# What Does This Surface Ask of a Binder?

Picture the patch of target that the binder covers: a greasy helix face on one side, an acidic loop on the other, and strand edges carrying mixed charges between them. The target is a DUF3006 domain-containing protein from Bacillales, and the chain shown may be only one domain of it.

Target sequence: MSKKYTLDRIEEGKYVFLEYPEEENQLLIQVDQVDEIFHEGDIVSISSEEQQYRIELLIDETHITREKVNNLLEKLKNKK

The helix offers Val69, Leu72, Leu73, Leu76 and Lys77. The loop offers Glu22, Glu23 and Glu24. The strands add Asp8, Arg9, Leu18, Asn25 and Gln26. What should a binder place against each?

The binder is a nanobody, a single antibody domain whose three variable loops (CDR1, CDR2 and CDR3) do most of the touching. Numbering runs sequentially along each chain. Structures and binding changes alike are a model's forecasts; nobody has measured them. Each round tries its edits on the incumbent, the best design so far, and the first incumbent is the starting design.

Starting binder: EVQLVESGGGLVQAGGSLRLSCVASGITFISFLMAWYRQPPGNERDWVATIYRTELIYADSVKGRFTVSRDNAKNTLYLQMNSLEPEDTATYYCWDYFRLIWGQGTLVTVSS

This is the structural model for those sequences.
Amino acid sequence: MSKKYTLDRIEEGKYVFLEYPEEENQLLIQVDQVDEIFHEGDIVSISSEEQQYRIELLIDETHITREKVNNLLEKLKNKK
Amino acid sequence: EVQLVESGGGLVQAGGSLRLSCVASGITFISFLMAWYRQPPGNERDWVATIYRTELIYADSVKGRFTVSRDNAKNTLYLQMNSLEPEDTATYYCWDYFRLIWGQGTLVTVSS
């Protein structure tokens, strides 16, 4: 069964994924264990099969979330 | 179950400094999108600062005097307040944009 995560940061050669949206659990995955390249703020689906992680970028959800956050930050900057 | 607890408030003279902490309990990590707000006595709750991952934005009234930082290992969000003014007197709250929860608040009183 897969769970949603957001990539919080890249630290010491590891992706630090936080379970999304509740962020109750952290998952550390070595960057060289995956073929794909992920960036901070990406929302992904991660599943575990036979000691391997399968990570899928959720493109639409990532885009929508980034727009919501950018809009919030712009409103706060203009509000003074 | 999930709670944010602010601490570090108190009475301080104008020009002084305080460091507030917001500790998350019932969860492993604080959210990557958090804020500090404050409510002066008898007034509405005002935005102070927001942190999104490593990006920081501040209200104009506190720029250059207040600094937000985060310690993920301790599940703690900090607000360093320098050059305090009587206008900074308020109850300070941390806000989790993601979980939609407020902390209990910590009172800061700045005397002239």

## Proline in place of Ile30

Problem: Position 30 lies in the binder's CDR1. How would you characterise the impact of proline in place of Ile30 on the bound state?

Solution: The bound state is predicted to be unaltered, so the incumbent stays. The model cannot settle on a placement for the binder with either residue. With no trustworthy contacts before or after, there is nothing here to explain the result.

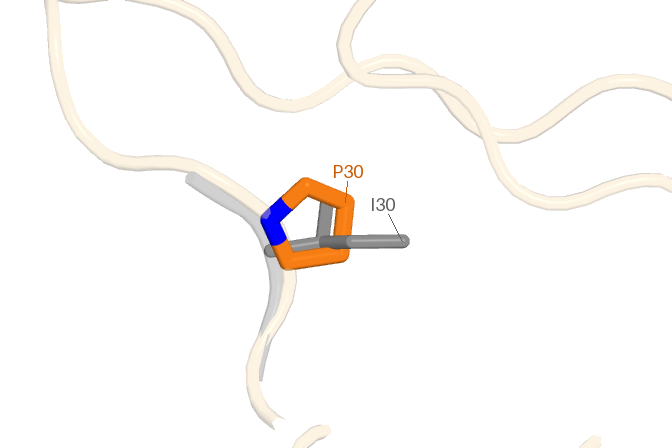
Proline (orange) in place of Ile30 (gray), with the old binder laid onto the new pose; no target residue, which would be blue, is close enough to be drawn. Each close-up shows one of several predicted models, with close polar atoms joined by dashes; some don't hold up in repeat predictions, and the text doesn't count them.

## Phenylalanine in place of Ile27, leucine in place of Thr28, leucine in place of Ile57

Problem: Two edits fall in CDR1 and one in CDR2. Is the triple variant going to bind the target worse?

Solution: No, about equally, by the model's estimate, and the incumbent stays. Again neither version gets a placement to trust, so the round says little about any of the three positions.

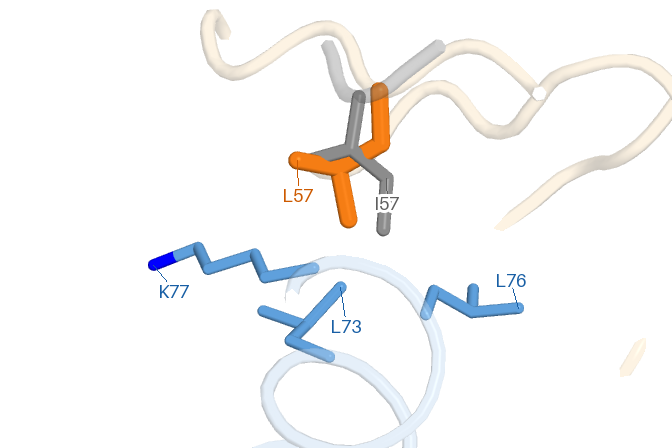
Leucine in place of Ile57, with target residues Leu73, Leu76 and Lys77.

## Glycine in place of Phe32

Problem: This edit strips a large aromatic side chain from CDR1. What's it likely to do to binding?

Solution: Likely enhance it, and by a large margin; the variant becomes the incumbent. Phe32 had no reliable placement, whereas Gly32 has one, its backbone hydrogen-bonding to the target's Glu23. A plausible reason is size: without the bulky ring, the loop can come close to the acidic residue.

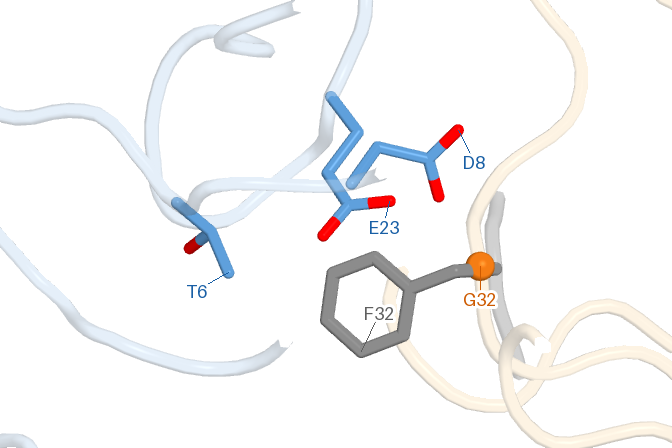
Glycine in place of Phe32, with target residues Thr6, Asp8 and Glu23.

## Histidine in place of Phe29

Problem: Also in CDR1, a greasy ring gives way to a polar one. Rate histidine in place of Phe29 as positive, negative, or null for affinity.

Solution: Positive, most likely: the variant is predicted to be better, and it is the new incumbent. Phe29 lay against the target's Asn25 and Gln26. His29 hydrogen-bonds to the target's Arg9, rests on its Leu18 and pairs backbone to backbone with its Glu24. The binder's neighbouring Thr28 also gains hydrogen bonds to Glu24 and Asn25. A polar ring probably suits these largely polar surroundings better than a greasy one.

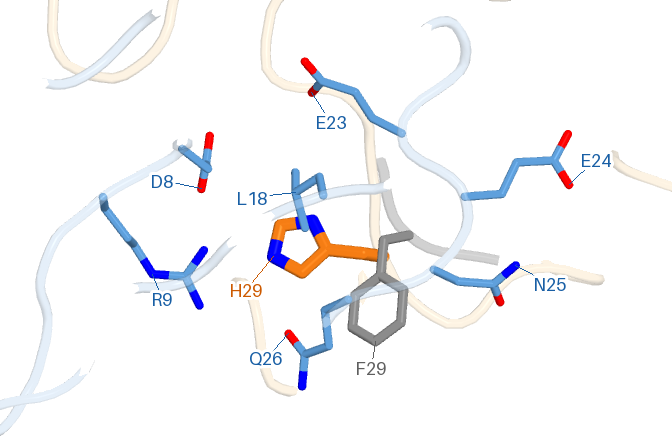
Histidine in place of Phe29, with target residues Arg9, Leu18, Glu24, Asn25 and Gln26 among those drawn.

## Phenylalanine in place of Tyr97

Problem: In CDR3, this edit removes a single hydroxyl and keeps the ring. How would you characterise its impact on the bound state?

Solution: The bound state is predicted to be strongly destabilised, and the edit is dropped. Yet Tyr97 and Phe97 both lie against the target's Leu72, so the direct contact does not explain the loss. What changes is elsewhere: the binder's Thr28 loses its hydrogen bonds to Glu24 and Asn25, and His29 loses Arg9. New contacts from the binder's Trp47, Thr50 and Tyr52 evidently do not compensate.

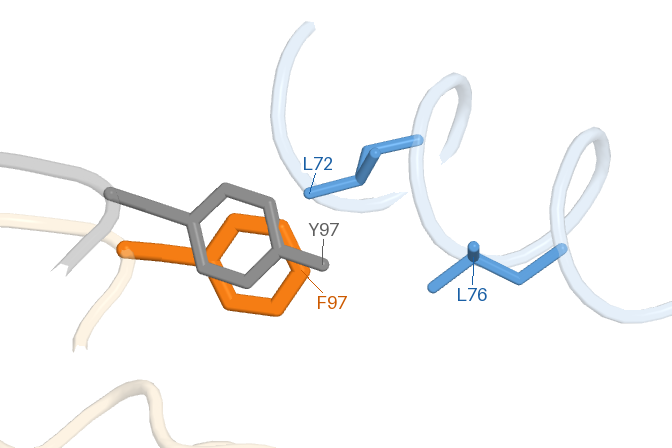
Phenylalanine in place of Tyr97, with target residues Leu72 and Leu76.

## Histidine in place of Ile27, methionine in place of Ile57

Problem: One edit sits in CDR1, the other in CDR2. Is the double variant going to bind the target worse?

Solution: Yes, far worse, the model predicts, and the incumbent stands. Ile27 rested on the target's Glu24, but His27 finds no lasting partner. Ile57 covered Leu73, Leu76 and Lys77 on the helix, and Met57 misses Leu76. Thr28's hydrogen bonds vanish as well. Weaker contact at both sites may contribute, but the round cannot apportion blame.

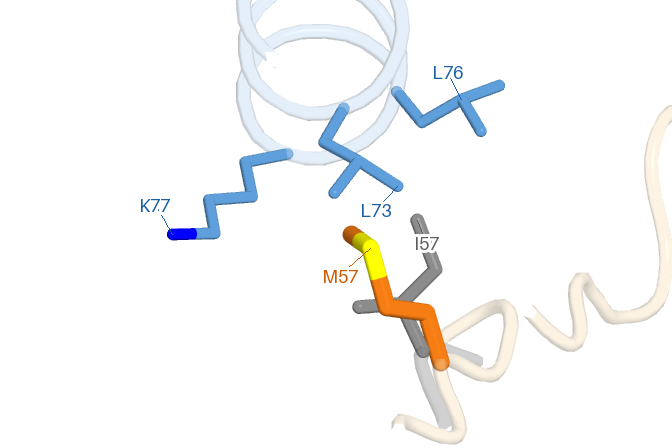
Methionine in place of Ile57, with target residues Leu73, Leu76 and Lys77.

## Glycine in place of Thr28, leucine in place of Ile30, lysine in place of Arg99

Problem: Two edits are in CDR1 and one is in CDR3, where one positive residue replaces another. What's the trio likely to do to binding?

Solution: Likely enhance it: the variant is predicted to be better and takes over as incumbent. Gly28 gives up Thr28's hydrogen bonds and only grazes the target's Glu24. Leu30, like Ile30, skims Leu18 and Glu23. Lys99 keeps everything Arg99 had: side-chain hydrogen bonds to the backbone of Glu22 and Glu23, and a salt bridge with Glu24. Nearby, the binder's Val2 and Ser31 gain contacts with the acidic loop, while His29 trades Arg9 for the backbone of Glu24. Shared positive charge probably explains why position 99 tolerates its swap; which edit brings the gain stays open.

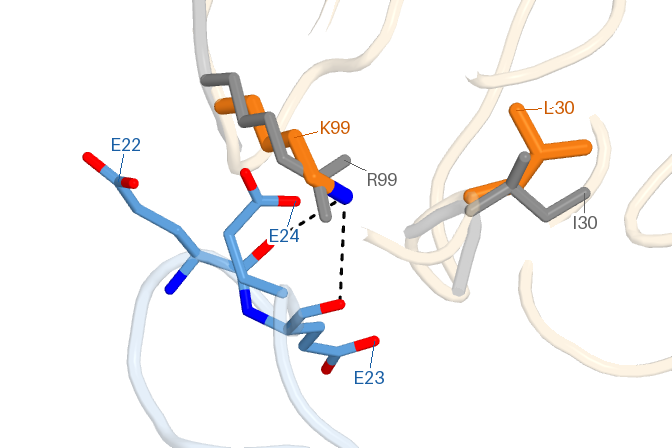
Lysine in place of Arg99 and leucine in place of Ile30, with target residues Glu22, Glu23 and Glu24.

## Tyrosine in place of Leu33

Problem: Position 33 closes CDR1 near the target's helix. Rate tyrosine here as positive, negative, or null for affinity.

Solution: Negative, most likely, and heavily so; the incumbent stays. Leu33 makes light contact with the target's Val69 and Leu72, but with Tyr33 the model loses its confidence in any placement. Perhaps the hydroxyl sits poorly beside such greasy neighbours.

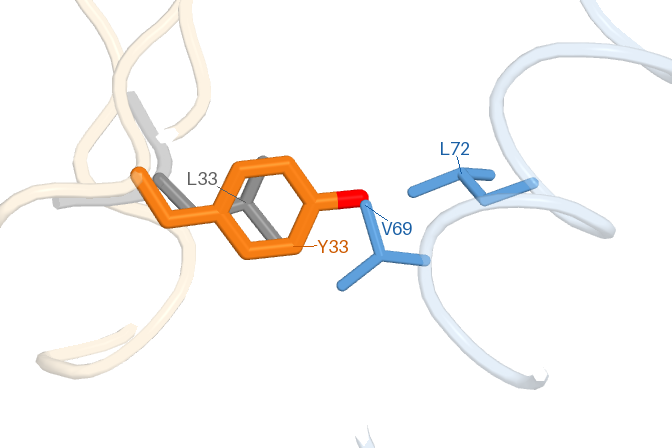
Tyrosine in place of Leu33, with target residues Val69 and Leu72.

## Arginine in place of Leu30, glycine in place of Ile57

Problem: CDR1 gains a charge while CDR2 loses a side chain. How would you characterise the impact of the pair on the bound state?

Solution: The bound state is predicted to be severely destabilised, and neither edit is kept. Leu30 merely brushed the target's Leu18 and Glu23, while Ile57 covered Leu73, Leu76 and Lys77. The variant has no dependable placement. Glycine has no side chain to cover the helix, which may matter, but the two edits cannot be separated.

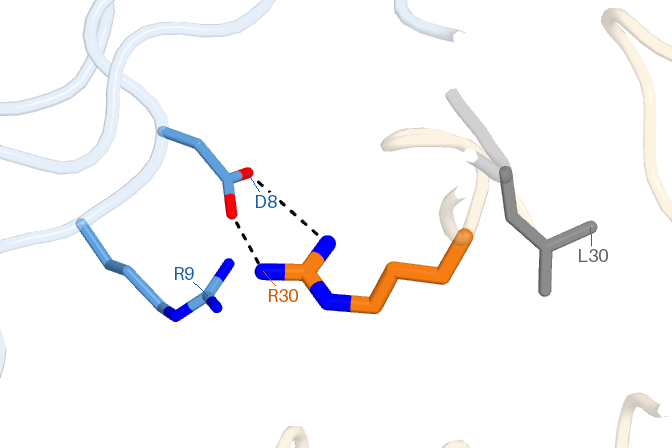
Arginine in place of Leu30, with target residues Asp8 and Arg9.

## Phenylalanine in place of Leu33

Problem: Position 33 again, now with a purely greasy ring. Is this variant going to bind the target worse?

Solution: No, about equally, the model expects, so the incumbent remains. Phe33 lies more fully on the target's Val69 and Leu72 and reaches Leu73. Against that, the binder's His29 loses its hydrogen bond to the backbone of Glu24, and Tyr52 loses Leu73. A greasy side chain suits a greasy patch, but the gains and losses seem to cancel.

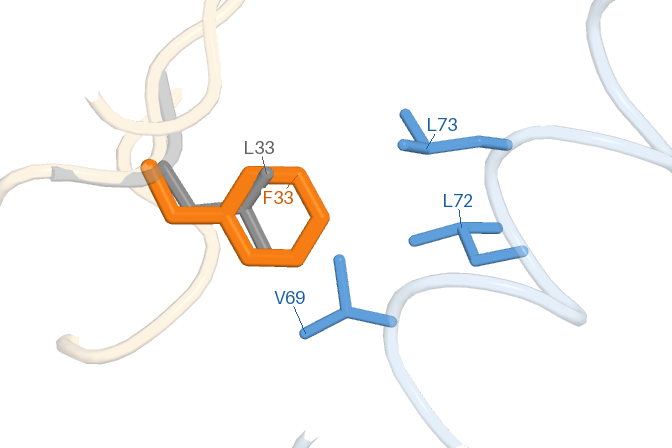
Phenylalanine in place of Leu33, with target residues Val69, Leu72 and Leu73.

## Phenylalanine in place of Leu30

Problem: Here a ring replaces a smaller greasy side chain in CDR1. What's it likely to do to binding?

Solution: Likely diminish it: the variant is predicted to be worse, and the edit is discarded. Phe30 skims the same target residues as Leu30, Leu18 and Glu23, so its own contacts explain nothing. Elsewhere, the binder's His29 loses the backbone of Glu24, and Thr50 and Tyr52 lose contacts on the helix. The binder's Arg70 gains a salt bridge with Asp8 but also comes near the target's Arg9, another positive charge.

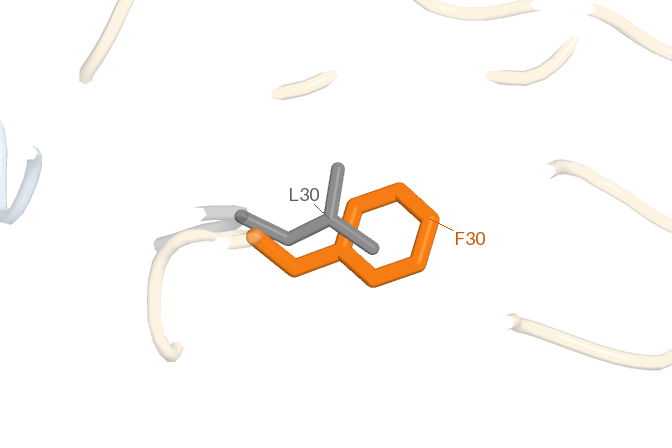
Phenylalanine in place of Leu30, with no target residue close enough to be drawn.

## Methionine in place of Tyr52, leucine in place of Ile57, isoleucine in place of Tyr97

Problem: Two edits fall in CDR2 and one in CDR3, and two aromatic rings go. Rate the trio as positive, negative, or null for affinity.

Solution: Negative, most likely, by a wide margin; the incumbent holds. Tyr52 lay on the target's Val69 and Leu73, Ile57 on Leu73, Leu76 and Lys77, and Tyr97 on Leu72. None of the replacements has a reliable placement. Losing both aromatic rings may hurt, though the round does not isolate any edit.

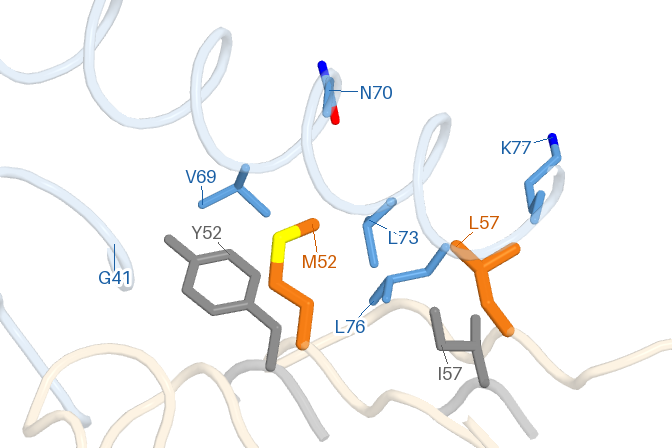
Leucine in place of Ile57 and methionine in place of Tyr52, with target residues Val69, Leu73, Leu76 and Lys77 among those drawn.

## Phenylalanine in place of Tyr52

Problem: In CDR2, one hydroxyl goes and the ring remains. How would you characterise the impact on the bound state?

Solution: The bound state is predicted to be greatly destabilised, so Tyr52 stays. It rests on the target's Val69 and Leu73; with Phe52 the model no longer trusts any pose. The contacts show no hydrogen bond from Tyr52 to the target, so they leave the hydroxyl's importance unexplained.

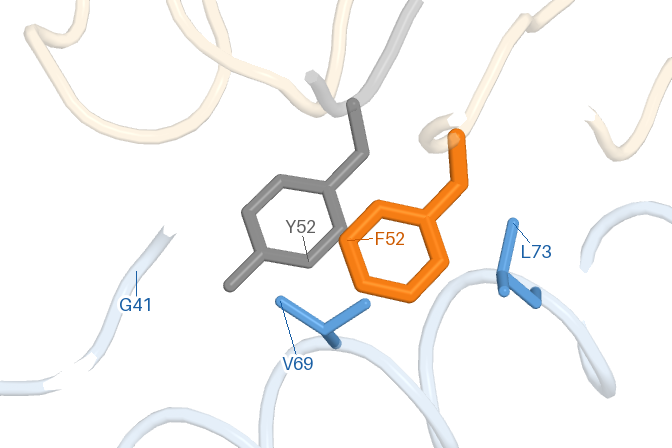
Phenylalanine in place of Tyr52, with target residues Gly41, Val69 and Leu73.

## Arginine in place of Ser31, valine in place of Glu55, arginine in place of Phe98

Problem: One edit lands in each variable loop. Is the triple variant going to bind the target worse?

Solution: Yes, far worse, by the model's reckoning, and all three are dropped. Ser31 touched the target's Glu23, Glu55 formed a salt bridge with Lys77, and Phe98 lay across Glu22, Glu23 and Val69. The variant offers no pose to rely on. Uncharged valine cannot replace that salt bridge, one possible factor among three.

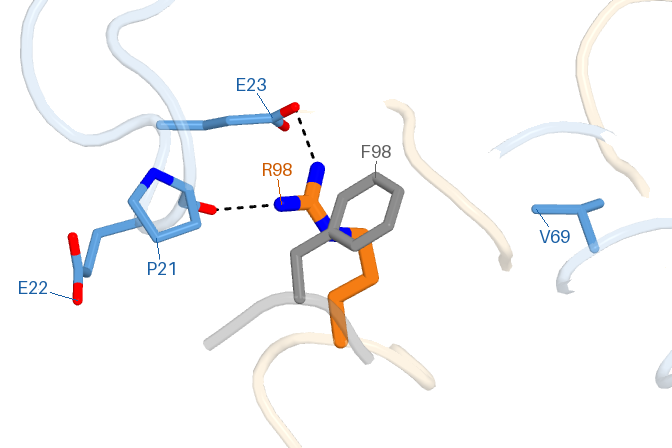
Arginine in place of Phe98, with target residues Pro21, Glu22, Glu23 and Val69.

## Lysine in place of Leu33

Problem: Now a charged chain is tried at position 33. What's it likely to do to binding?

Solution: Likely diminish it, and drastically; Leu33 is retained. Its light contact with the target's Val69 and Leu72 gives way to a variant with no trustworthy placement. A positive charge is probably unwelcome against a greasy patch.

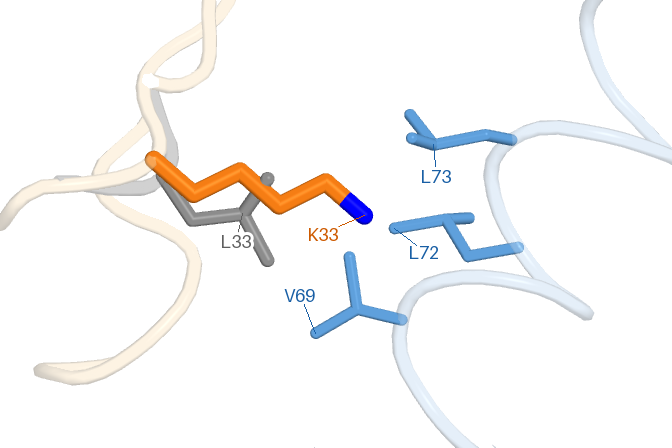
Lysine in place of Leu33, laid onto the earlier design's pose, with target residues Val69, Leu72 and Leu73.

## Glycine in place of Leu30

Problem: CDR1 loses a whole side chain at position 30. Rate the edit as positive, negative, or null for affinity.

Solution: Negative, most likely, and strongly; the incumbent stays. Gly30 still grazes the target's Leu18 but not Glu23. The binder's Val2 loses Glu24, and His29 loses both Gln26 and its bond to the backbone of Glu24. Leucine's bulk may help hold the loop in shape, since its own contacts are slight.

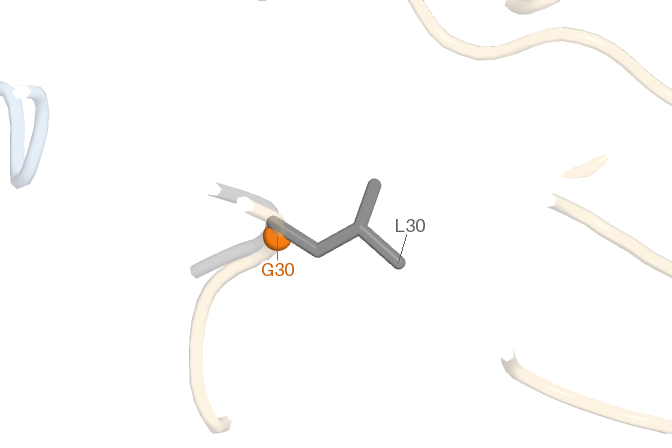
Glycine in place of Leu30, with no target residue close enough to be drawn.

## Alanine in place of Ile27, asparagine in place of Gly28

Problem: Two neighbours in CDR1 change together, one shrinking and one gaining a polar side chain. How would you characterise their impact on the bound state?

Solution: The bound state is predicted to be stabilised, and the pair is carried forward. Ala27 rests on the target's Glu24, which Ile27 only grazed. Asn28 hydrogen-bonds to Asn25, where Gly28 could offer no side chain. His29 regains Leu18 but gives up its side-chain bond to the backbone of Glu24. Polar matching at position 28 is a likely help, though the edits were not tried apart.

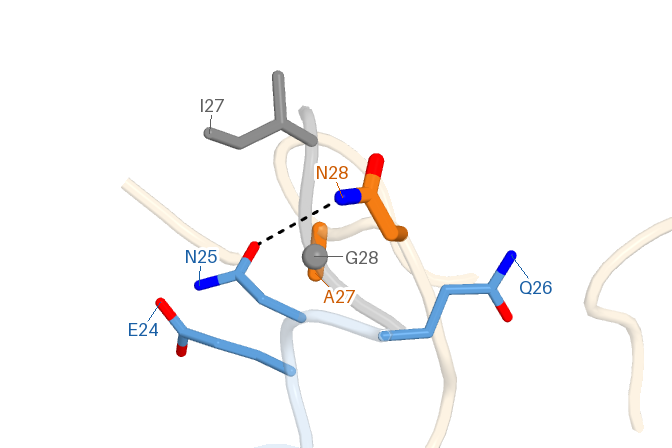
Asparagine in place of Gly28 and alanine in place of Ile27, with target residues Glu24, Asn25 and Gln26.

## The design that comes out ahead

This last variant is the overall best, predicted to bind far better than the starting design, with a confidently modelled interface. Whether it binds in reality is unknown.

Final binder: EVQLVESGGGLVQAGGSLRLSCVASGANHLSGLMAWYRQPPGNERDWVATIYRTELIYADSVKGRFTVSRDNAKNTLYLQMNSLEPEDTATYYCWDYFKLIWGQGTLVTVSS

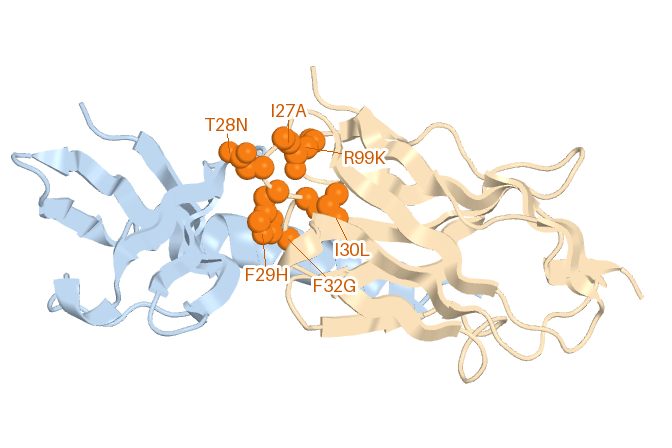
The whole final complex, with the target pale blue, the binder pale orange, and the side chains that differ from the start shown as orange spheres.

## What does this target want from a binder?

Along the target's helix, the predictions favor greasy and aromatic cover. Tyr52 and Tyr97 should stay tyrosine: even phenylalanine is predicted to cost a great deal, for reasons the contacts do not show. Position 33 wants a purely greasy side chain, with leucine and phenylalanine about equal and tyrosine and lysine far worse. Ile57 covers the helix well, but its replacements were only tried alongside other edits, so the case for it is suggestive. Glu55 answers Lys77 with opposite charge, again without an isolated test.

Against the acidic loop, the predictions favor a positive residue at 99, where lysine and arginine make the same contacts. Arg53, never varied, forms salt bridges with the target's Asp8 and Glu23. Phe98 spans the loop and Val69, though its one replacement came in company.

CDR1 needs a close fit. The predictions favor glycine over phenylalanine at 32, histidine over phenylalanine at 29, and leucine at 30 over either phenylalanine or glycine. Alanine at 27 with asparagine at 28 looks good as a pair.

What is best avoided? Bulk at 32, polar or charged groups at 33, and the loss of either tyrosine hydroxyl.